# Redesigning a minibinder against ribosome hibernation promoting factor

## The starting design

The target was ribosome hibernation promoting factor from Alphaproteobacteria, possibly a single domain of it, and the binder was a helical protein of 90 residues. All structures and binding outcomes described here were computed from models of the complex, and none was measured.

Target sequence: MKIAITGHQLDVGDALRGHVTDVLEEGVSKYFADSMEAHVTFSREGAGWHTHISVHVGHDLHTEGRASGDDAYASFKLAEEHVEKQLRRSKRKLRDHH

Starting binder sequence: SKKEELLELLKRLKAAAEKEDIEEFRRLLHEILKNFAEEVKELGLPNLINIVKDVDEFEKASKEEQKEDFDDFVDIAGEAVMAVKIELSQ

Backbone model:
């Protein structure tokens, strides 16, 4: 499981890195047990924060989530919720086509 | 610019999803993916690609699935609008 975390013109501290890793590993494993690669980028947008998450699971599944929030944790939480919605959608669509 | 054209189409795509206008949503989605393929890849917008089958087969889905799909379509188009706006502000 590979998770790359970057800040666009900002520093991402160890506490936030640990939080991101823990939440993504748990959130993705709800839906898929396969290997995961994720890229998480934090940036500033005006007075607020923006998080972009890109997730690849296994060979074929690629999804992304984006959100803004008042701080890095808030924007990450919302972006991660979007990713989980897409993973749930992907799992649902696989079952529905069988 | 090409990204500004894409932003305008994505705003219309989001509006079509909010109105639950599947014909306009389908038309706009295909226009975007046909004419802005490089931008979709560069900006990281795979969710637009991921929904193509569901949009093309929308009328075959149950009422409950159609409602869930439109909720997803609004979110996906909105995230794409945000991505392009941030790119243009850089």
């Amino acid at each position: 499981m590979k998770i790359a975390i970057t800040g666009h013109q900002l520093d991402v501290g160890d506490a936030l890195r640990g939080h991101v890793t823990d939440v993504l590993e748990e959130g993705v494993s709800k839906y898929f047990a396969d290997s995961m690669e994720a890229h998480v980028t934090f940036s500033r947008e005006g007075a607020g924060w923006h998080t972009h998450i890109s997730v690849h699971v296994g060979h074929d599944l690629h999804t992304e989530g984006r959100a803004s929030g008042d701080d890095a944790y808030a924007s990450f939480k919302l972006a991660e919720e979007h990713v989980e919605k897409q993973l749930r959608r992907s799992k649902r669509k696989l079952r529905d086509h069988h | 610019s090409k990204k500004e054209e894409l932003l305008e189409l994505l705003k219309r795509l989001k509006a079509a999803a909010e109105k639950e206008d599947i014909e306009e949503f389908r038309r706009l989605l295909h226009e975007i993916l046909k004419n802005f393929a490089e931008e979709v890849k560069e900006l990281g917008l795979p969710n637009l690609i991921n929904i193509v089958k569901d949009v093309d087969e929308f009328e075959k889905a149950s009422k409950e699935e159609q409602k869930e799909d439109f909720d997803d379509f609004v979110d996906i188009a909105g995230e794409a609008v945000m991505a392009v706006k941030i790119e243009l502000s850089q």

The binder lay across a helix and the adjoining strands of the target. Its Asp54, Glu65, Glu68, Asp69, Asp72 and Asp75 formed salt bridges with a basic stretch of the target helix, comprising Lys85, Arg89, Arg92 and Lys93. From helix 3 of the binder, Pro46, Asn47 and Asn50 met the target strand running from His62 to Glu64. From helix 4, Met82, Ala83 and Ile86 rested on the target surface around His50 and Arg66.

Each variant was compared with the parent sequence, meaning the best design up to that point. All substitutions were made in the binder.

## I51Q

Variant I51Q, evaluated against the target, showed a predicted loss in affinity. Ile51, in binder helix 3, had only grazed target Arg89, and the glutamine variant could not be placed reliably. So small a contact hardly explained the loss, although a polar side chain may have disturbed the binder's own packing.

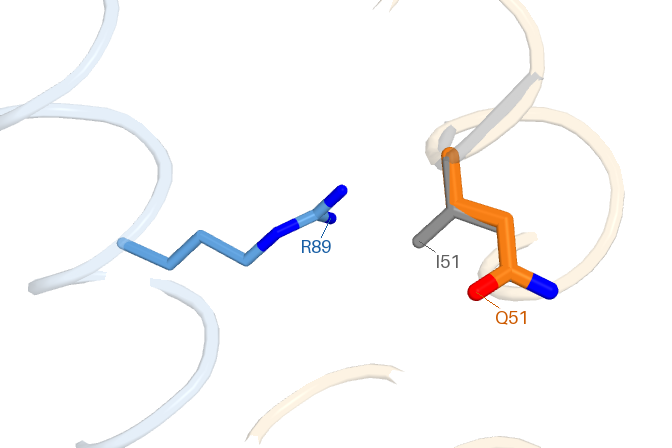
I51Q is shown near target Arg89, with the old side chain in gray, the new one in orange and target residues in blue. Here and below, any dashes link polar atoms that lie close in one sampled model; the description keeps to bonds found in a majority of the models.

## G44V/L45R/I76Q/M82Y

With G44V/L45R/I76Q/M82Y, the binder was predicted to bind less readily. In the parent's loop, the Gly44 backbone had hydrogen-bonded to target Arg66, which Leu45 also brushed. In helix 4, Ile76 had lain against target Gln86, and Met82 against target His50, Arg66 and Ala67. No dependable complex emerged. Placing an arginine near another arginine may have cost something, as may the bulkier tyrosine, but the effects could not be separated.

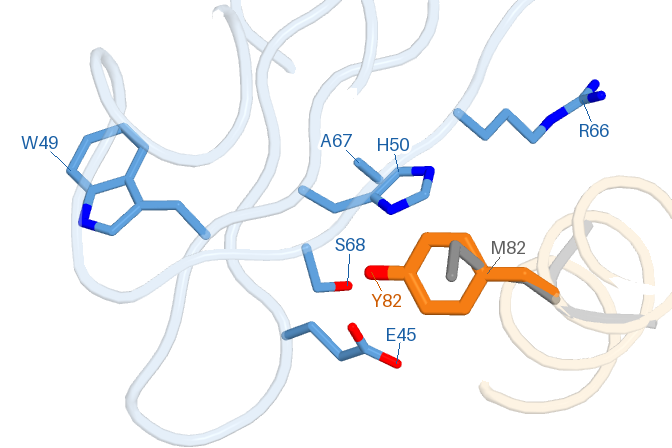
M82Y, laid onto the earlier design's pose, is shown with target residues including His50, Arg66 and Ala67.

## F73M

According to the prediction, the F73M variant bound worse than the parent sequence. Phe73, in binder helix 4, had made only marginal contact with target Arg89, and the variant's position was uncertain. The contacts offered little explanation; the ring may have supported the binder's fold in a way that flexible methionine could not.

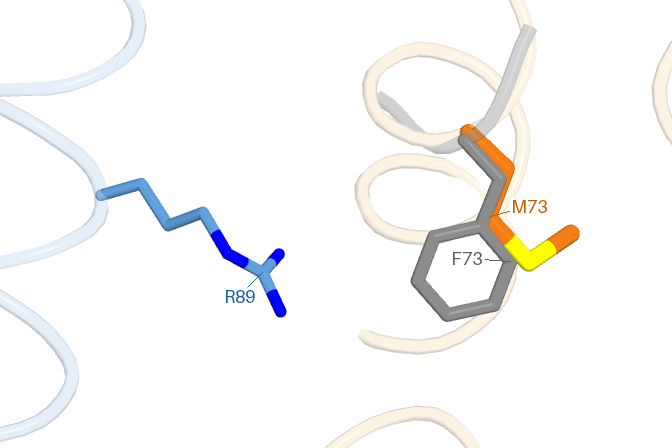
F73M is shown beside target Arg89.

## E68I

For this binder, E68I was computed to be roughly neutral for binding. Glu68, in helix 4, had formed a salt bridge with target Arg92, whereas isoleucine scarcely reached that residue. The bridge appeared dispensable, perhaps because other binder carboxylates lay close to the same arginine. The parent sequence was retained.

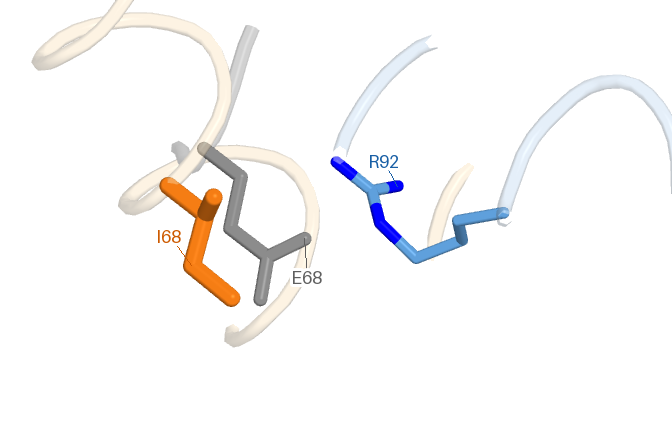
E68I is shown beside target Arg92.

## D72H/F73D/I76N/M82T

Variant D72H/F73D/I76N/M82T gave a large predicted loss in affinity. In the parent, Asp72 had paired with target Arg89 and Arg92, while Phe73, Ile76 and Met82 had presented nonpolar side chains along helix 4. The variant had no trustworthy binding geometry. It removed a carboxylate from the basic patch and made those nonpolar positions polar, and either change could have contributed.

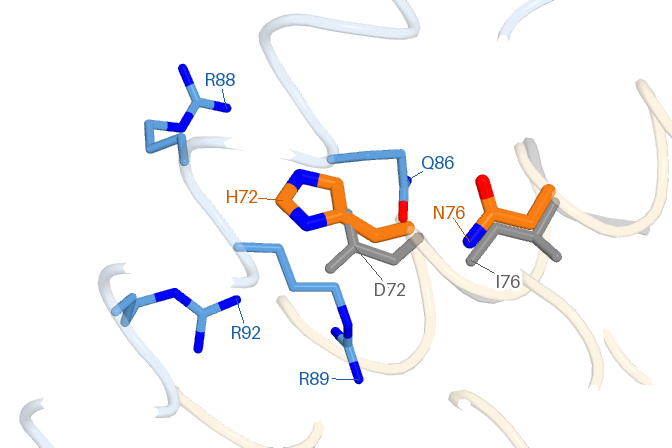
D72H and I76N, laid onto the earlier design's pose, are shown with target Gln86, Arg88, Arg89 and Arg92.

## N47Y

Carrying N47Y, the binder was expected to bind less readily. Asn47, in helix 3, had hydrogen-bonded to target Thr63 and the backbone of target Glu64 while resting against target Gln86. The tyrosine variant could not be docked with confidence. A compact amide can both donate and accept hydrogen bonds at short range, and a large ring probably could not reproduce that fit between strand and helix.

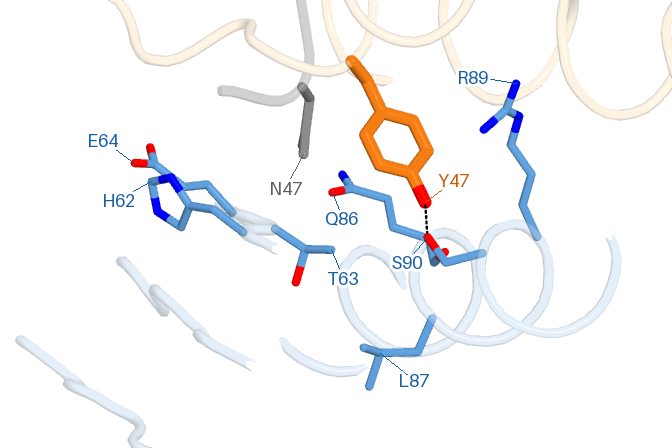
N47Y is shown with target residues including Thr63, Glu64 and Gln86.

## P46V

The prediction had the P46V variant binding far better than the parent sequence. Valine kept proline's packing against target His62, Thr63 and Glu64 and added a backbone hydrogen bond to Glu64. Proline has no amide hydrogen to donate, so freeing this backbone position in helix 3 plausibly improved the fit to the target strand.

Elsewhere, binder Asn47 gained packing against target Glu64, and binder Glu79 gained a hydrogen bond to the backbone of target Arg66. Binder Gly44 lost its hydrogen bond to Arg66, and binder Glu65 its salt bridge to target Arg92. This variant became the parent sequence.

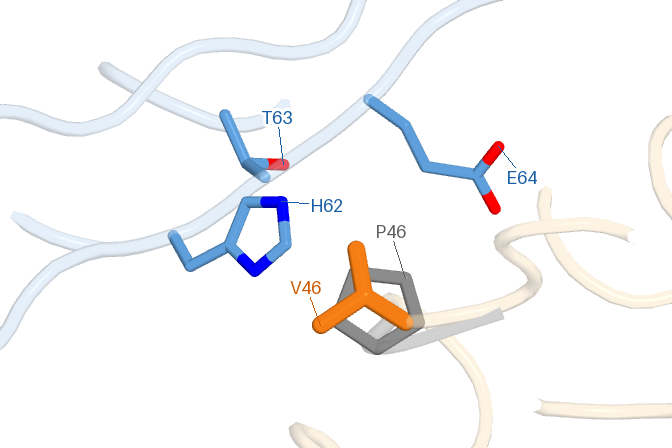
P46V is shown against target His62, Thr63 and Glu64.

## V46H/N47Y/I76S/A83E

In the model, V46H/N47Y/I76S/A83E greatly hindered binding. Binder Val46 and Asn47 had held the target strand, Ile76 had contacted target Gln86, and Ala83 had contacted target Arg66. No reliable arrangement was found for the variant. N47Y had already been unfavorable alone and was a likely contributor, though the share of the other substitutions remained unknown.

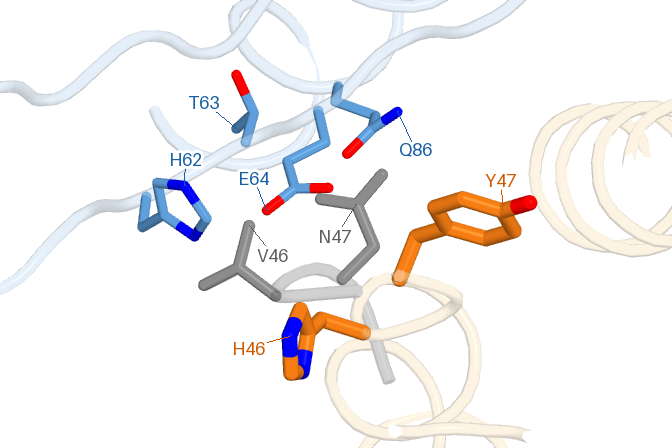
N47Y and V46H are shown with target His62, Thr63, Glu64 and Gln86.

## G44Q/E79M/A83G/S89A

Variant G44Q/E79M/A83G/S89A showed a predicted gain in affinity. In the binder loop, Gln44 settled against target His52, which glycine had only skimmed. In helix 4, Met79 gave up glutamate's hydrogen bond to the target Arg66 backbone but spread across target Gly65, Arg66 and His82. Gly83 retained little of alanine's contact with Arg66, and binder position 89 made no lasting contact before or after. Binder Gln90 also came to rest on target His8.

The broader packing at positions 44 and 79 offered a reasonable explanation, although no substitution was tested alone. All were carried forward in the new parent sequence.

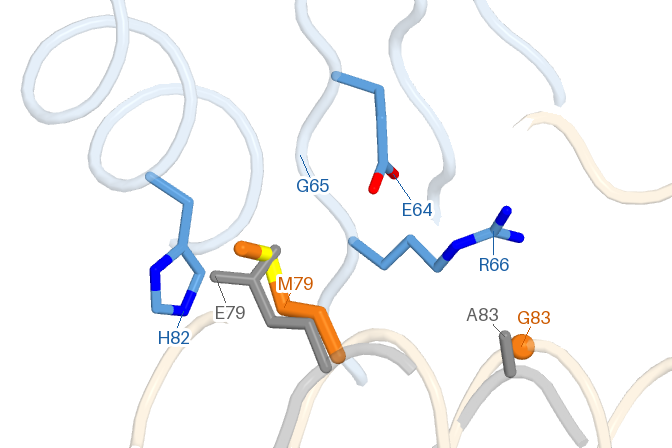
E79M and A83G are shown with target Glu64, Gly65, Arg66 and His82.

## E68A

With E68A, the binder was predicted to bind about as before. Alanine gave up the salt bridge to target Arg92 and made no persistent contact in its place. Together with E68I, this suggested that the charge at binder position 68 contributed little. The parent sequence kept Glu68.

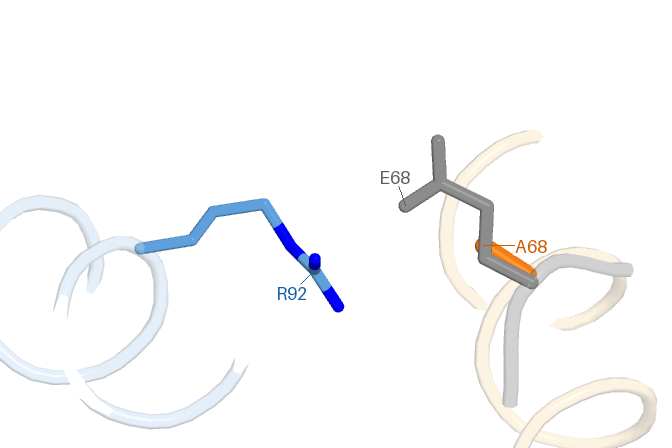
E68A is shown near target Arg92.

## D71I/M79G/M82V/G83A

By prediction, the D71I/M79G/M82V/G83A variant bound far worse than the parent sequence. Neither Gly79 nor Val82 stayed in contact with the target surface that the methionines had covered. Ile71 lost aspartate's faint contact with target Lys85, while Ala83 regained packing against target Arg66. Binder Asn47 also stopped packing against target Glu64, and binder Glu68 and Asp72 lost salt bridges to target Arg92 and Lys85, respectively. The simplest inference was that the shorter residues at 79 and 82 could not reach across the gap.

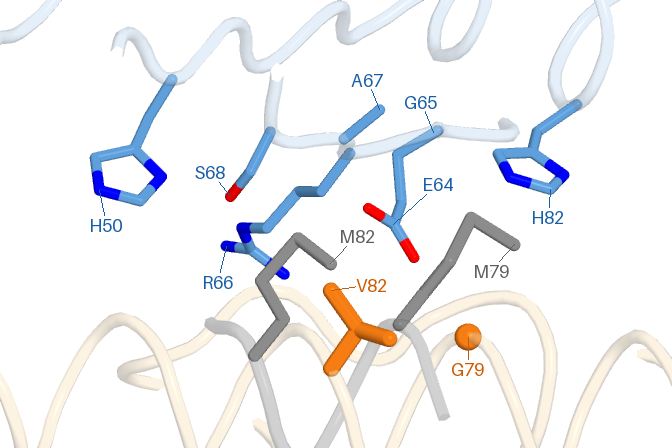
M79G and M82V are shown with target residues including His50, Gly65, Arg66, Ala67 and His82.

## M82R

For this binder, M82R was computed to hinder binding severely. Met82 had fitted against target His50, Arg66 and Ala67, and the arginine variant yielded no convincing complex. Arginine had ample length but brought a positive charge close to Arg66. Along with the earlier variants containing tyrosine, threonine or valine here, this suggested a preference for a long, flexible, uncharged side chain.

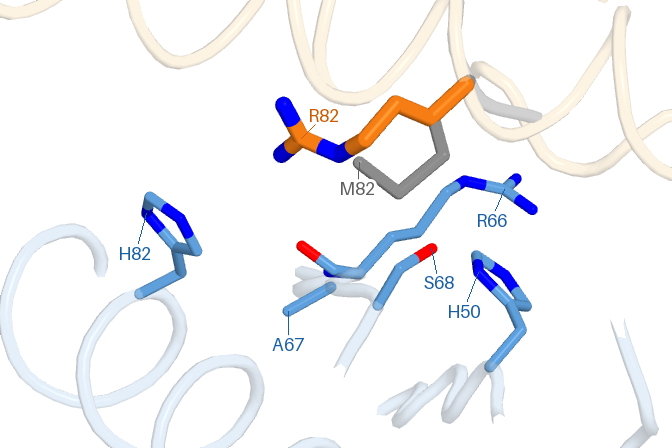
M82R, laid onto the earlier design's pose, is shown with target His50, Arg66, Ala67, Ser68 and His82.

## Q44R/D69N/M79D/I86V

Variant Q44R/D69N/M79D/I86V produced a large predicted drop in affinity. Binder Arg44 still lay against target His52. Asn69, however, exchanged salt bridges with target Arg89 and Lys93 for a hydrogen bond to Lys93. Asp79 packed against and hydrogen-bonded to target His82 but no longer covered target Gly65 and Arg66, and Val86 kept target His50 while losing target Glu45. Binder Asn47 also lost a hydrogen bond to target Glu64, and binder Asp72 its bridge to target Lys85. Weaker charge pairing and reduced packing may both have mattered.

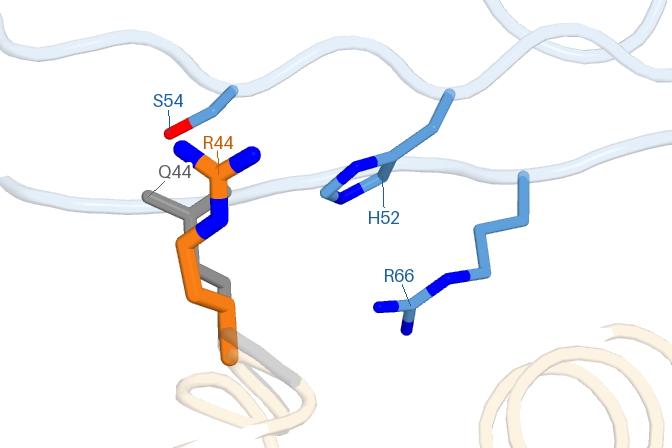
Q44R is shown with target His52, Ser54 and Arg66.

## L43M/N47Q/E65R/F73W

Given L43M/N47Q/E65R/F73W, the binder was expected to bind far less readily. Met43 preserved the backbone hydrogen bond to target Arg66. Gln47 still packed against target Glu64 and Gln86 but lost asparagine's hydrogen bonds, suggesting that the amide's reach mattered. Arg65 placed a like charge beside target Arg92, where glutamate had formed a salt bridge, and Trp73 made no steady contact. Binder Asp54 and Asp69 also lost interactions with target Lys93, and binder Ile76 with target Gln86. No single cause could be assigned.

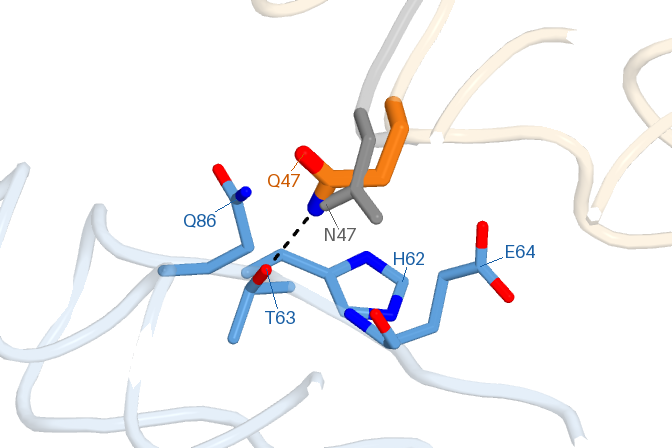
N47Q is shown with target His62, Thr63, Glu64 and Gln86.

## E68D/D75S/I76N/I86Y

According to the prediction, the E68D/D75S/I76N/I86Y variant bound far worse than the parent sequence. The binder adopted a different pose. Its Asp68 just reached target Lys85, Ser75 and Asn76 grazed target Leu78, and Tyr86 lay on target Gly46 and Ala47. The parent's salt bridges from positions 68 and 75 disappeared, as did its packing from Ile76 and Ile86. Because position 68 had tolerated other changes, the remaining substitutions were the likelier causes.

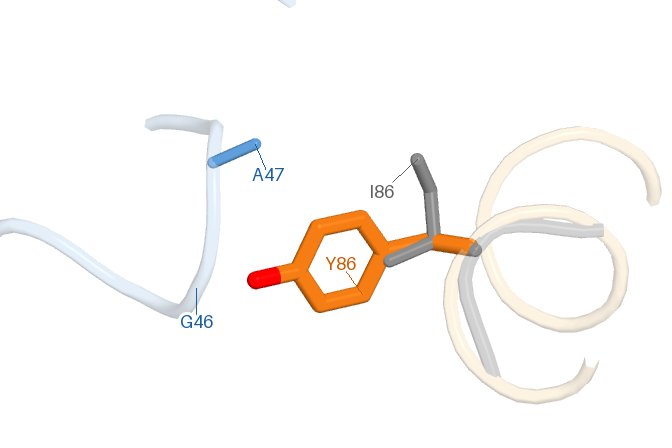
I86Y is shown with target Gly46 and Ala47, with the old binder laid onto the new pose.

## L45Y/K53R/E68N/G83F

In the calculations, L45Y/K53R/E68N/G83F strongly hindered binding. Binder Leu45 had lightly touched target Glu64 and Arg66, Lys53 had brushed target His97, Glu68 had paired with target Arg92, and Gly83 had sat near Arg66. The variant's placement was unresolved. Aromatic rings at 45 and 83 may have crowded the target strand, although neither was tested alone.

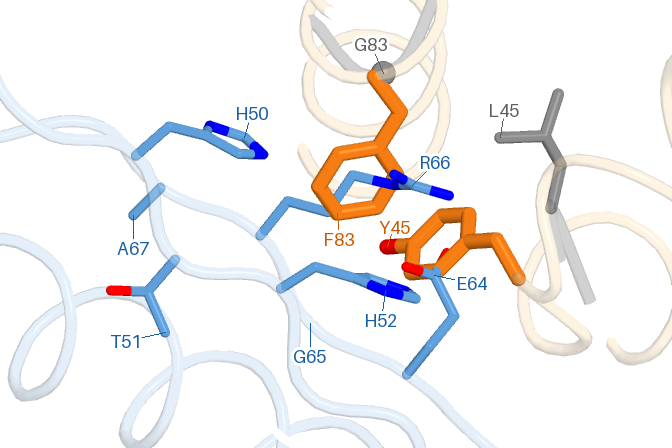
G83F and L45Y, laid onto the earlier design's pose, are shown with target residues including His50, His52, Glu64 and Arg66.

## The resulting design

The best design carried G44Q/P46V/E79M/A83G/S89A. It was predicted to bind far better than the starting design, and its interface was modeled with confidence.

Final binder sequence: SKKEELLELLKRLKAAAEKEDIEEFRRLLHEILKNFAEEVKELQLVNLINIVKDVDEFEKASKEEQKEDFDDFVDIAGMAVMGVKIELAQ

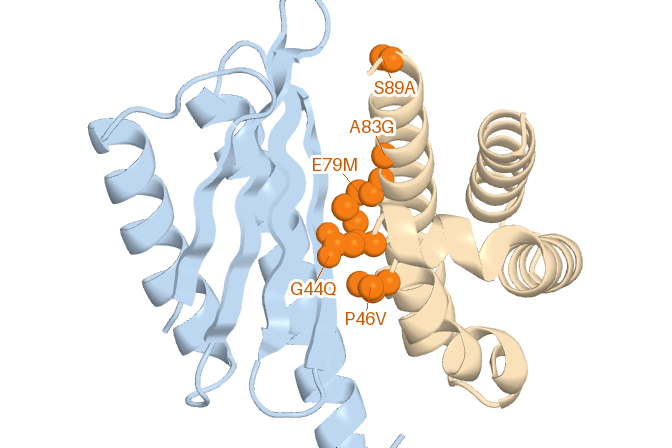
The final complex is shown with the target in pale blue, the binder in pale orange and the side chains that differ from the start as orange spheres.

## What the target wants from a binder

Along the target strand from His62 to Glu64, the predictions favored valine over proline at binder position 46, the clearest gain from a single substitution. They also favored asparagine at 47, whose short amide hydrogen-bonded to the strand, as did that of binder Asn50.

Around target His50, Arg66 and His82, they favored long, uncharged side chains. Methionine at binder position 82 had the most direct support. Met79, Gln44, Ile76 and Ile86 also supplied packing, and position 83 stayed small, but the evidence for these binder residues came only from combined substitutions.

Opposite target Lys85, Arg89, Arg92 and Lys93, the favored design kept acidic residues at binder positions 54, 65, 69, 72 and 75. Their individual contributions were not isolated, while the acid at 68 could be replaced with little predicted effect.

The predictions argued against a bulky ring at binder position 47 and a positive charge at 82 and, less directly, against shortening the methionines or facing the basic helix with arginine. They also favored keeping binder Ile51 and Phe73, whose replacement was costly even though each made little contact with the target.